Side-chain replacements in an antibody Fv modelled against a Fretibacterium protein

The target was the cytotoxic translational repressor of a Fretibacterium toxin-antitoxin stability system, possibly a single domain of it: MMWTVTVMPTAEKQLARIPNPDKGRILAAIVALEDGIEGRDVRPLAGGRDYRLRVGKWRVLMDVDDENLAIYINRVGPRGDVYK

The starting binder was an antibody Fv: VH: QVQLVESGAEVKKPGSSVKVSCKASGGSLNDRPVSWVRQAPGQGPEWMGGIIPEVDITKYAPKFQGRVTITADDFAGTVYMELSSLRSEDTAMYYCAKSAGMIFTYYIDVWGKGTTVTVSS VL: QSVLTQPPSVSAAPGQKVTISCSGSSSNIGRLDVSWYQQLPGTAPKLLIYDNNKRPSGIPDRFSGSKSGTSATLGITGLQTGDEADYYCGTNDPSSLERYVFGGGTKLTVL

Structure prediction before any mutation:
């Protein structure tokens, strides 16, 4: 089952500032979400659709819309900062 | 400003393949996804597929899956699109384009000048 | 068959205002940002509006964008003969798996 993944403007800016090789790893993990979240390091957050994908020391906050098979990447950052 | 230029216009026979190249001046091709978009005469643009050069990931629109191949040559600074098994319906203007985002789903901020592929017997 | 529906044509006199609509769905325009592209005769498309209502550098403020519900609107005021072009909306559409889709286009005639 194929999902559409969209990187939202805030997450775009955050991802652009991350140096390689971590930027590449995060980007590849985000694109891989087109195959769905099953078997990935994804955990729910409080508040409904909100989820967190872990990529090493980095966290990717996302909204998962099961009805429309869509994933929205809202924030990317290190563990301590991403929830601000 | 980055400018994108596709290779020259081509006339092809049905059943053959075409390979179009795209180069950038005033910037780079590998800092954002590069998409290929075609536009048949009198119709709107149609996204065919693209490549994210930083991670070497390609994706294709379902309509073109199996007939289109998109590649990048980092040393030549060039992205290629090859369309096989050509039909008359493939007659169109073909554009390379750069997405503003990190993946293909964000708006397109830079369009190439386009190149015509004509498929006729 | 376009996922995004636009009127095929609109017209108005120089100096007047025109609007161009783009109808989509809850999964695309209803949730995601819309962009608009201008294609002058014989040229490549050019970005006109992004993120629903933002203008890139060099686009005059008589071009505006908005959206409400599942529809987006391009507004053009102070029409000039140089505005005669085809106009396309564009967005991501989760349902099509194409990653980016365009409307069928609207031809603007200034007469």
């Amino acid at each position: 089952m194929m999902w559409t993944v969209t990187v939202m403007p805030t997450a775009e800016k955050q991802l652009a500032r991350i140096p390689n090789p971590d930027k590449g790893r995060i980007l590849a993990a985000i694109v891989a979400l087109e195959d769905g979240i099953e078997g990935r390091d994804v955990r729910p957050l409080a508040g409904g659709r909100d989820y967190r994908l872990r990529v090493g020391k980095w966290r990717v906050l996302m909204d998962v819309d099961d009805e429309n098979l869509a994933i929205y990447i809202n924030r990317v950052g290190p563990r301590g900062d991403v929830y601000k | 400003q980055v400018q994108l230029v596709e290779s020259g216009a081509e006339v092809k026979k049905p059943g053959s393949s075409v390979k179009v190249s795209c180069k950038a001046s005033g910037g780079s091709l590998n800092d954002r996804p590069v998409s290929w978009v075609r536009q048949a005469p009198g119709q709107g643009p149609e996204w065919m597929g693209g490549i994210i050069p930083e991670v070497d990931i390609t994706k294709y629109a379902p309509k073109f899956q199996g007939r289109v191949t998109i590649t990048a040559d980092d040393f030549a600074g060039t992205v290629y699109m090859e369309l096989s098994s050509l039909r008359s319906e493939d007659t169109a203007m073909y554009y390379c384009a750069k997405s503003a985002g990190m993946i293909f789903t964000y708006y397109i901020d830079v369009w190439g000048k386009g190149t015509t592929v004509t498929v006729s017997s | 068959q376009s996922v995004l529906t636009q009127p095929p044509s609109v017209s108005a006199a120089p100096g007047q205002k025109v609007t161009i609509s783009c109808s989509g769905s809850s999964s695309n325009i209803g949730r995601l940002d819309v962009s608009w592209y201008q294609q002058l005769p014989g040229t490549a498309p050019k970005l006109l509006i992004y993120d629903n209502n933002k203008r890139p550098s060099g686009i005059p403020d008589r071009f505006s964008g908005s959206k409400s519900g599942t529809s987006a609107t391009l507004g053009i005021t102070g029409l000039q003969t140089g505005d005669e072009a085809d106009y396309y909306c564009g967005t991501n559409d989760p349902s099509s798996l194409e990653r980016y889709v365009f409307g069928g286009g609207t031809k603007l005639t200034v007469l």

In the starting model, VH lay against a helical face of the target, including Glu12, Lys23, Leu27, Val31 and Glu34, and reached the strand bearing Val5 and Val7. VL met target Met2, Thr4, Thr6, Glu34, Asp63 and Tyr72. All structures and binding outcomes here were predicted by computation, not measured.

Numbering is sequential along each chain. Antibody residues are marked VH or VL, and unmarked residues are the target's. Each mutant was made from, and compared with, the best design so far, called the template.

1. When VH I52P/I103D/T105Q was put into the binder, predicted affinity fell sharply. No reliable complex could be modelled. In CDR-H3, VH Ile103 had packed against Val5 and Val7, and VH Thr105 had hydrogen-bonded to the Val5 backbone; VH Ile52 in CDR-H2 had grazed Val31. A carboxylate would suit the valine patch poorly, but no replacement could be blamed individually.

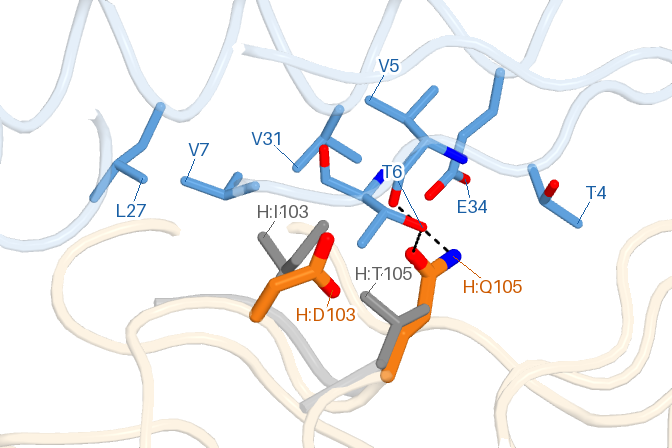
VH I103D and T105Q near target Val5, Thr6 and Val7, with old side chains gray, new ones orange and target residues blue. The close-ups each come from a single predicted structure, whose polar contacts are dashed; the text goes by what most predictions agree on, which may be fewer bonds.

2. The predicted interaction between the target and the VL R31W mutant suffered. In CDR-L1, arginine had formed a salt bridge with Asp63 and rested against Tyr72. Tryptophan only brushed these residues and Met8, apparently giving up a charge pair for little packing.

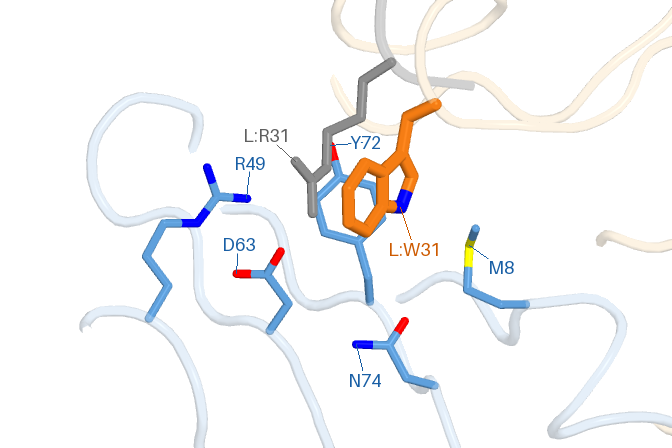
VL R31W with target Met8, Asp63 and Tyr72.

3. Carrying VH M102G and VL R31K/L32G, the binder was expected to attach far less firmly. Its placement became uncertain. VH Met102 in CDR-H3 had covered Glu12, Leu15 and Ala16, and VL Leu32 had contacted Thr6 and Tyr72. Glycines could supply no such packing, although their effect was inseparable from that of the lysine at VL 31.

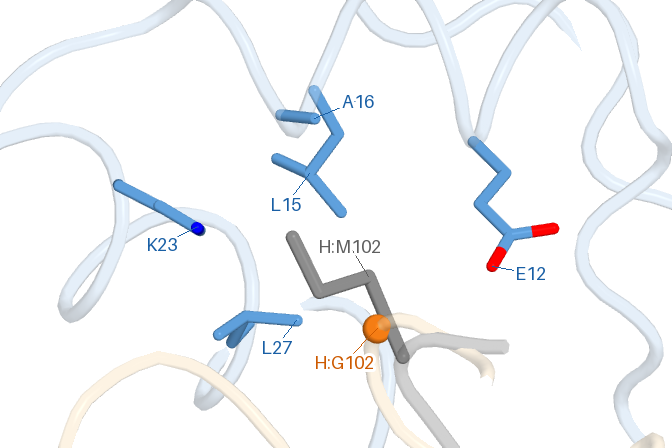
VH M102G with target Glu12, Leu15 and Ala16.

4. As a result of VH I57W/M102S and VL R99I, predicted affinity decreased. In CDR-H2, VH Trp57 kept Val31 and hydrogen-bonded to Glu34 but lost Ala28. VH Ser102 scarcely reached Glu12, and VL Ile99 in CDR-L3 gave up arginine's salt bridge with Glu34. The Fv also shifted, gaining and losing contacts elsewhere, so the cause remained unresolved.

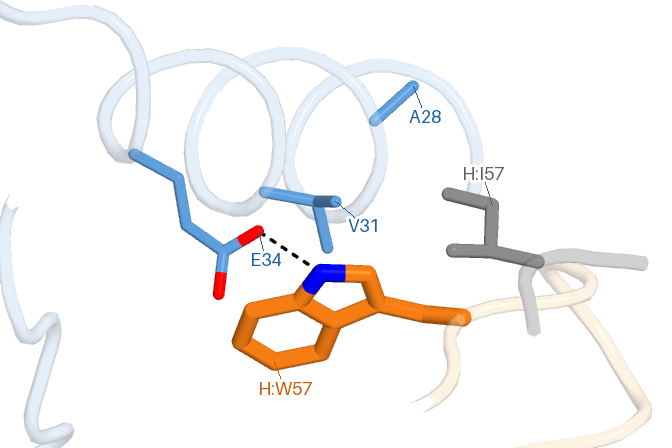
VH I57W with target Ala28, Val31 and Glu34.

5. The model suggested that VL R99Y left the binder less able to bind. Tyrosine packed against Met2 but could not maintain the salt bridge with Glu34, which was probably the more valuable contact.

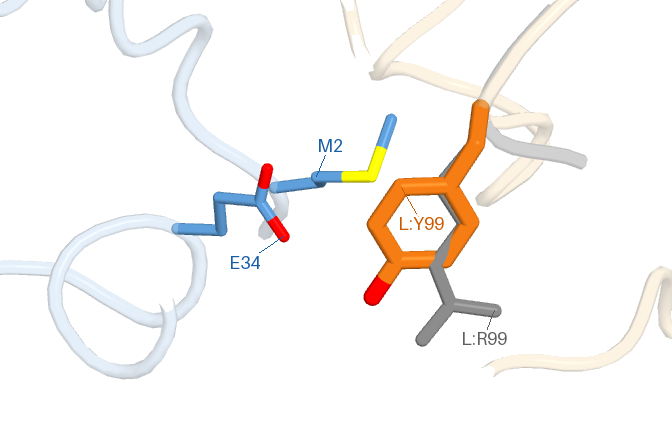
VL R99Y with target Met2 and Glu34, the old binder superimposed on the new pose.

6. Introducing VH I52S gave a predicted decline in binding. Serine lost isoleucine's light contact with Val31, while VH Tyr106 gained packing with Val7 and a hydrogen bond to the Met8 backbone. Those gains evidently did not compensate.

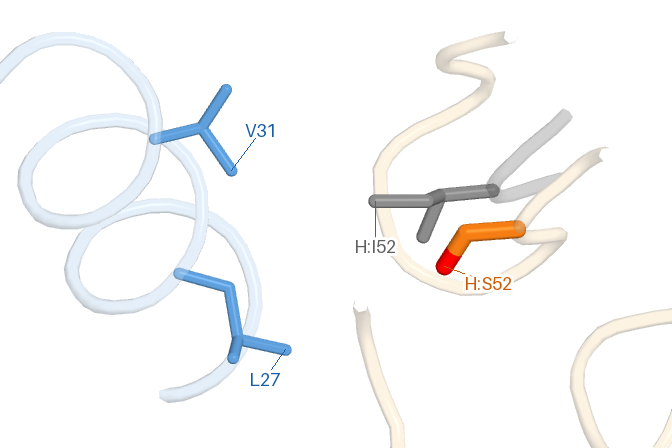
VH I52S with target Leu27 and Val31.

7. When VH I52V was put into the binder, predicted affinity fell. Valine remained hydrophobic and branched but, being a carbon shorter, no longer reached Val31 consistently. Size therefore seemed to matter here as well as polarity.

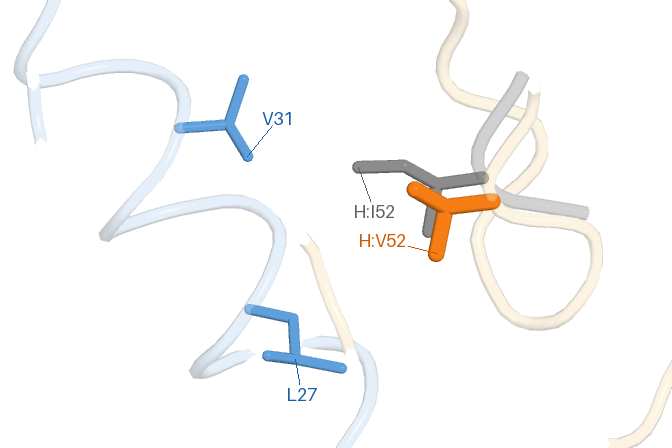
VH I52V with target Leu27 and Val31.

8. The predicted interaction between the target and the VL R99W mutant suffered severely. No dependable binding mode emerged. Like tyrosine, tryptophan removed the charge that had paired with Glu34, and its larger ring may also have been harder to accommodate.

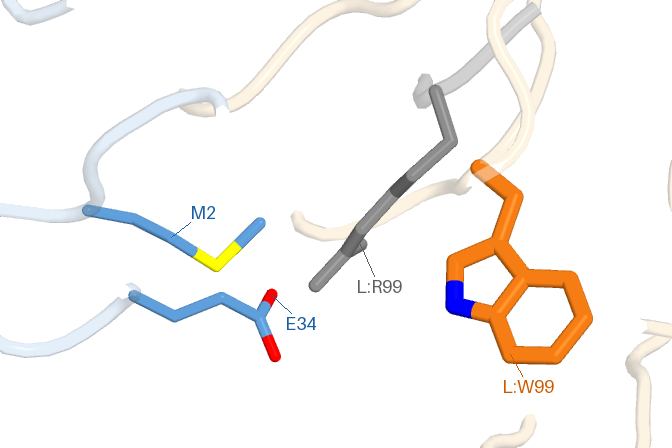
VL R99W with target Met2 and Glu34.

9. Carrying VH M102R, the binder was expected to attach less firmly. The backbone hydrogen bond to Glu12 survived, and arginine reached Leu27, as did VH Glu54. However, methionine's packing against Glu12, Leu15 and Ala16 disappeared, and the new positive charge lay near Lys23. Lost packing and repulsion were both plausible causes.

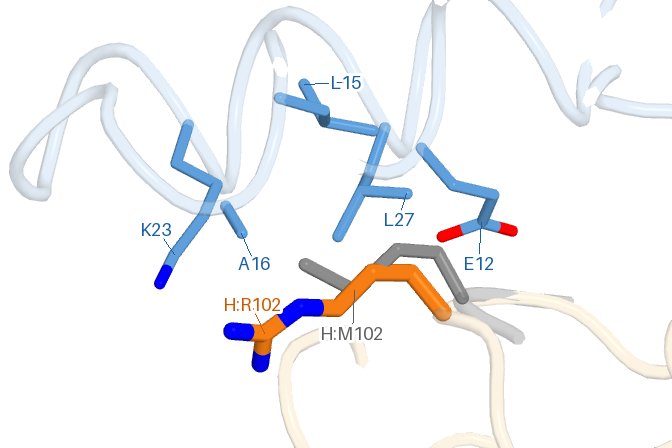
VH M102R with target Glu12, Leu15, Lys23 and Leu27.

10. As a result of VH Y106K, predicted affinity increased. This CDR-H3 tyrosine had only grazed Pro9, and lysine made no persistent target contact, so the contacts did not explain the gain. The mutant became the template.

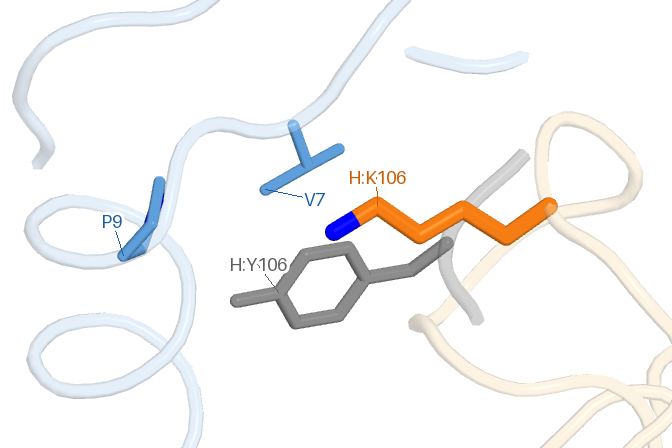
VH Y106K with target Val7 and Pro9.

11. On this template, VH I52S was predicted to leave the binder far less able to bind. Isoleucine had lightly touched both Leu27 and Val31, whereas serine held neither. So large a penalty for such marginal contacts suggested that isoleucine might also support the surrounding loops.

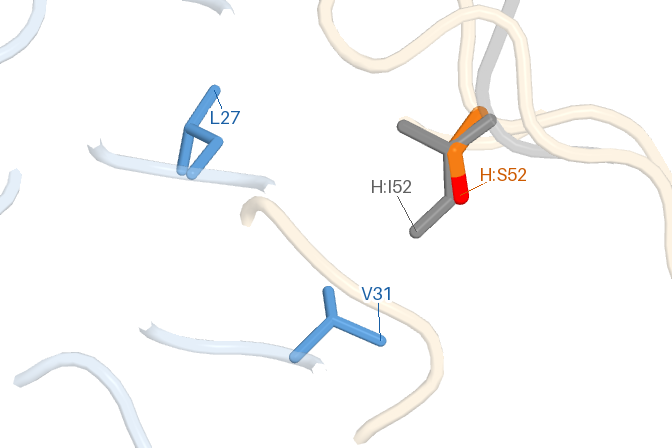
VH I52S with target Leu27 and Val31.

12. Introducing VH I57F gave a predicted decline in binding. Isoleucine had spanned Ala28 and Val31, but phenylalanine, like tryptophan earlier, lost Ala28. VH Glu54 also lost packing with Lys23, although VH Met102 regained Ala16. A branched aliphatic group seemed to fit this helix better than a flat ring.

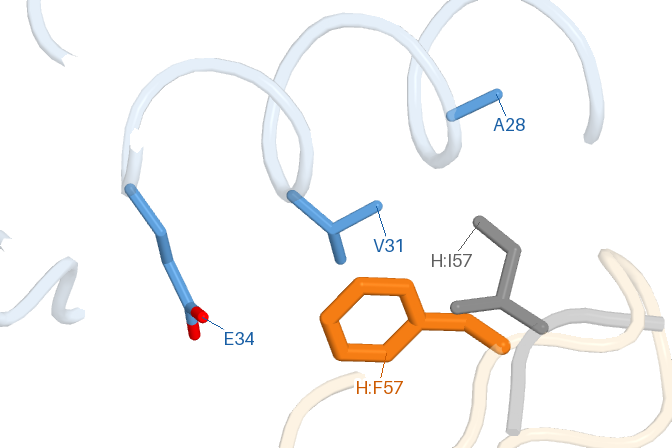
VH I57F with target Ala28, Val31 and Glu34.

13. When VH E54L was put into the binder, predicted affinity rose. This CDR-H2 glutamate had hydrogen-bonded to Asn20 and formed a salt bridge with Lys23. Leucine packed against Lys23 and Gly24, while VH Asp31 in CDR-H1 took over the salt bridge. The design thus appeared to gain nonpolar cover over the exposed glycine without leaving Lys23 unpaired. The replacement was carried forward.

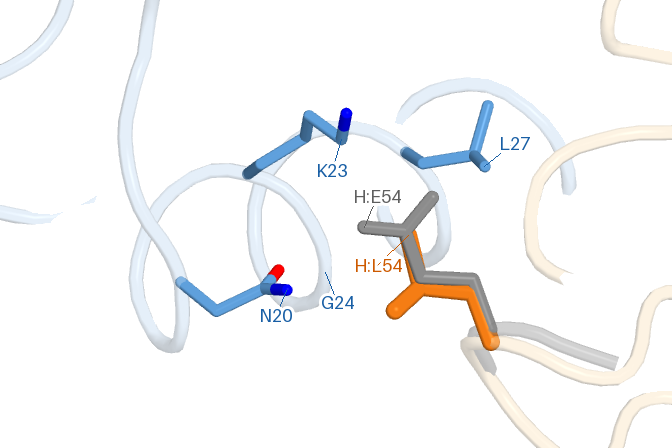
VH E54L with target Asn20, Lys23 and Gly24.

14. The predicted interaction between the target and the VH M102Y mutant benefited. Tyrosine kept methionine's packing with Glu12 and Leu15, added Leu27 and hydrogen-bonded to the Ala16 backbone. VH Leu54 gained Asn20, although VH Arg32 lost a salt bridge with Glu12 and VH Val55 lost Leu27. Unlike arginine, the ring reached Leu27 while retaining Leu15 and adding no charge, which probably explained its advantage. This mutant became the template.

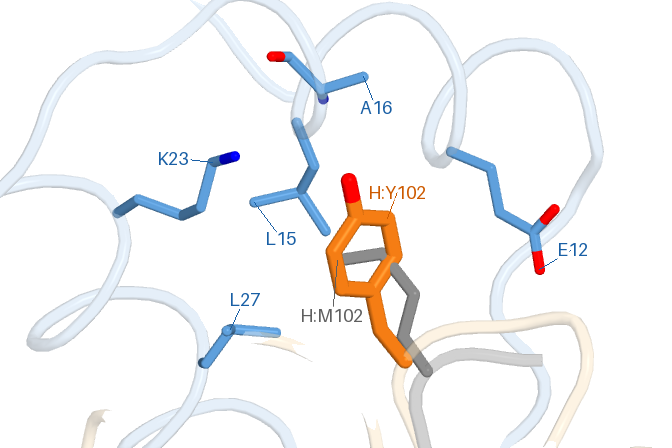
VH M102Y with target Glu12, Leu15, Ala16 and Leu27.

15. Carrying VH L54I/K106Y and VL R99G, the binder was expected to attach far less firmly. VH Ile54 retained Asn20 and Gly24 but lost Lys23. Restoring VH Tyr106 removed a salt bridge that the lysine had by then formed with Glu12, and VL Gly99 lost both Met2 and the Glu34 salt bridge. VL Arg31 also lost hydrogen bonds to Thr4 and Asn68. The broken charge pairs probably contributed, but no replacement was isolated.

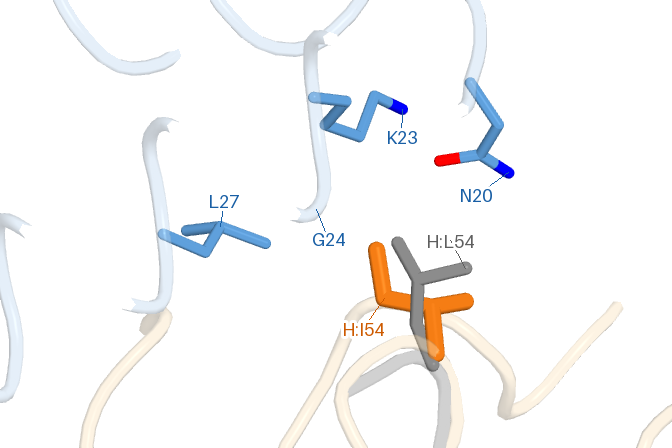
VH L54I with target Asn20, Lys23 and Gly24.

16. With VL E98T, predicted affinity held roughly steady. Neither side chain at this CDR-L3 position made a lasting target contact, and the loss of packing between VL Pro94 and Thr4 had little apparent cost. The replacement was not kept.

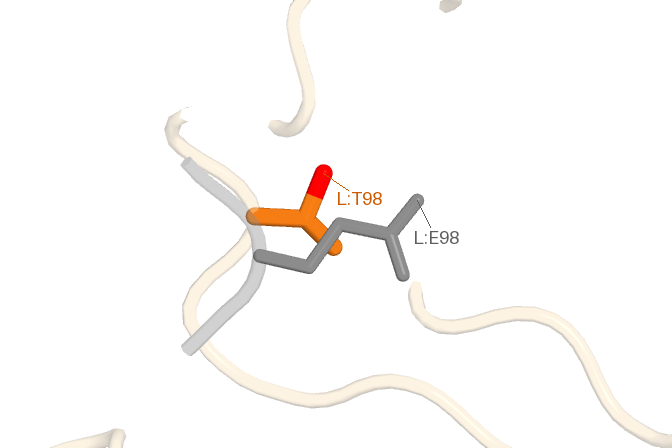
VL E98T, with no target residue near enough to be drawn.

17. VL N92Y/P94S/Y100W was predicted to leave the binder better able to bind. In CDR-L3, VL Tyr92 packed against Thr4, where asparagine had only brushed Met2 and Thr4. VL Ser94 kept proline's Thr4 contact, and neither aromatic at VL 100 steadily touched the target. Elsewhere, VH Tyr102, VH Ile103 and VH Lys106 gained packing with Ala16, Ile30 and Glu12, respectively, while VL Arg31 lost Thr4 and VL Arg99 lost Met2. Closer overall packing may have accounted for the gain. All three replacements were kept, their separate contributions unknown.

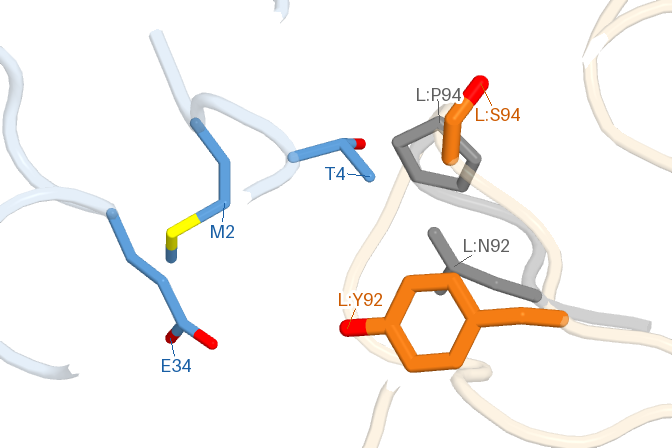
VL N92Y and P94S with target Met2, Thr4 and Glu34.

The best design combined VH E54L/M102Y/Y106K with VL N92Y/P94S/Y100W. It had a confidently modelled interface and was predicted to bind far better than the starting Fv: VH: QVQLVESGAEVKKPGSSVKVSCKASGGSLNDRPVSWVRQAPGQGPEWMGGIIPLVDITKYAPKFQGRVTITADDFAGTVYMELSSLRSEDTAMYYCAKSAGYIFTKYIDVWGKGTTVTVSS VL: QSVLTQPPSVSAAPGQKVTISCSGSSSNIGRLDVSWYQQLPGTAPKLLIYDNNKRPSGIPDRFSGSKSGTSATLGITGLQTGDEADYYCGTYDSSSLERWVFGGGTKLTVL

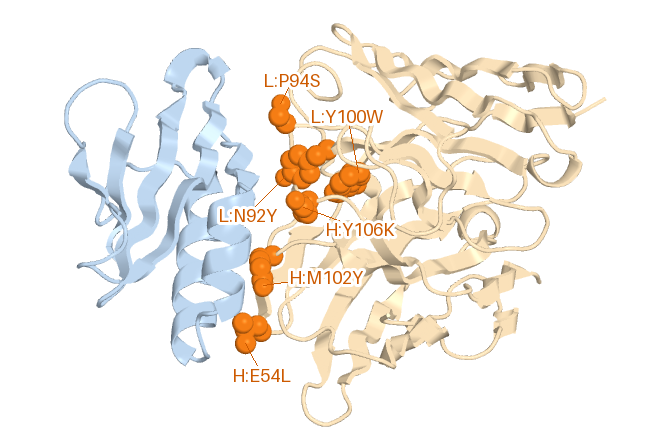
The final complex, with the target pale blue, the binder pale orange and side chains that differ from the start as orange spheres.

On the target's helical face, the predictions favored close, uncharged packing: leucine at VH 54 over Lys23 and Gly24, isoleucine at VH 57 across Ala28 and Val31, the full length of isoleucine at VH 52, and tyrosine at VH 102 spanning Glu12, Leu15, Ala16 and Leu27. Complementary charges accompanied this packing, with VH Asp31 facing Lys23, VH Lys106 facing Glu12, and VH Lys59 and VL Arg99 facing Glu34. Along the strand, the favored design retained VH Ile103 against the valines and VH Thr105 bonded to the Val5 backbone, while VL Leu32, VL Tyr92 and VL Ser94 surrounded Thr4, though none of these was tested alone.

The predictions argued against shortening VH 52, aromatic rings at VH 57, positive charge at VH 102 near Lys23, tryptophan at VL 31 and loss of the arginine at VL 99. Small residues at VH 102 were also suspect, but had appeared only alongside other replacements.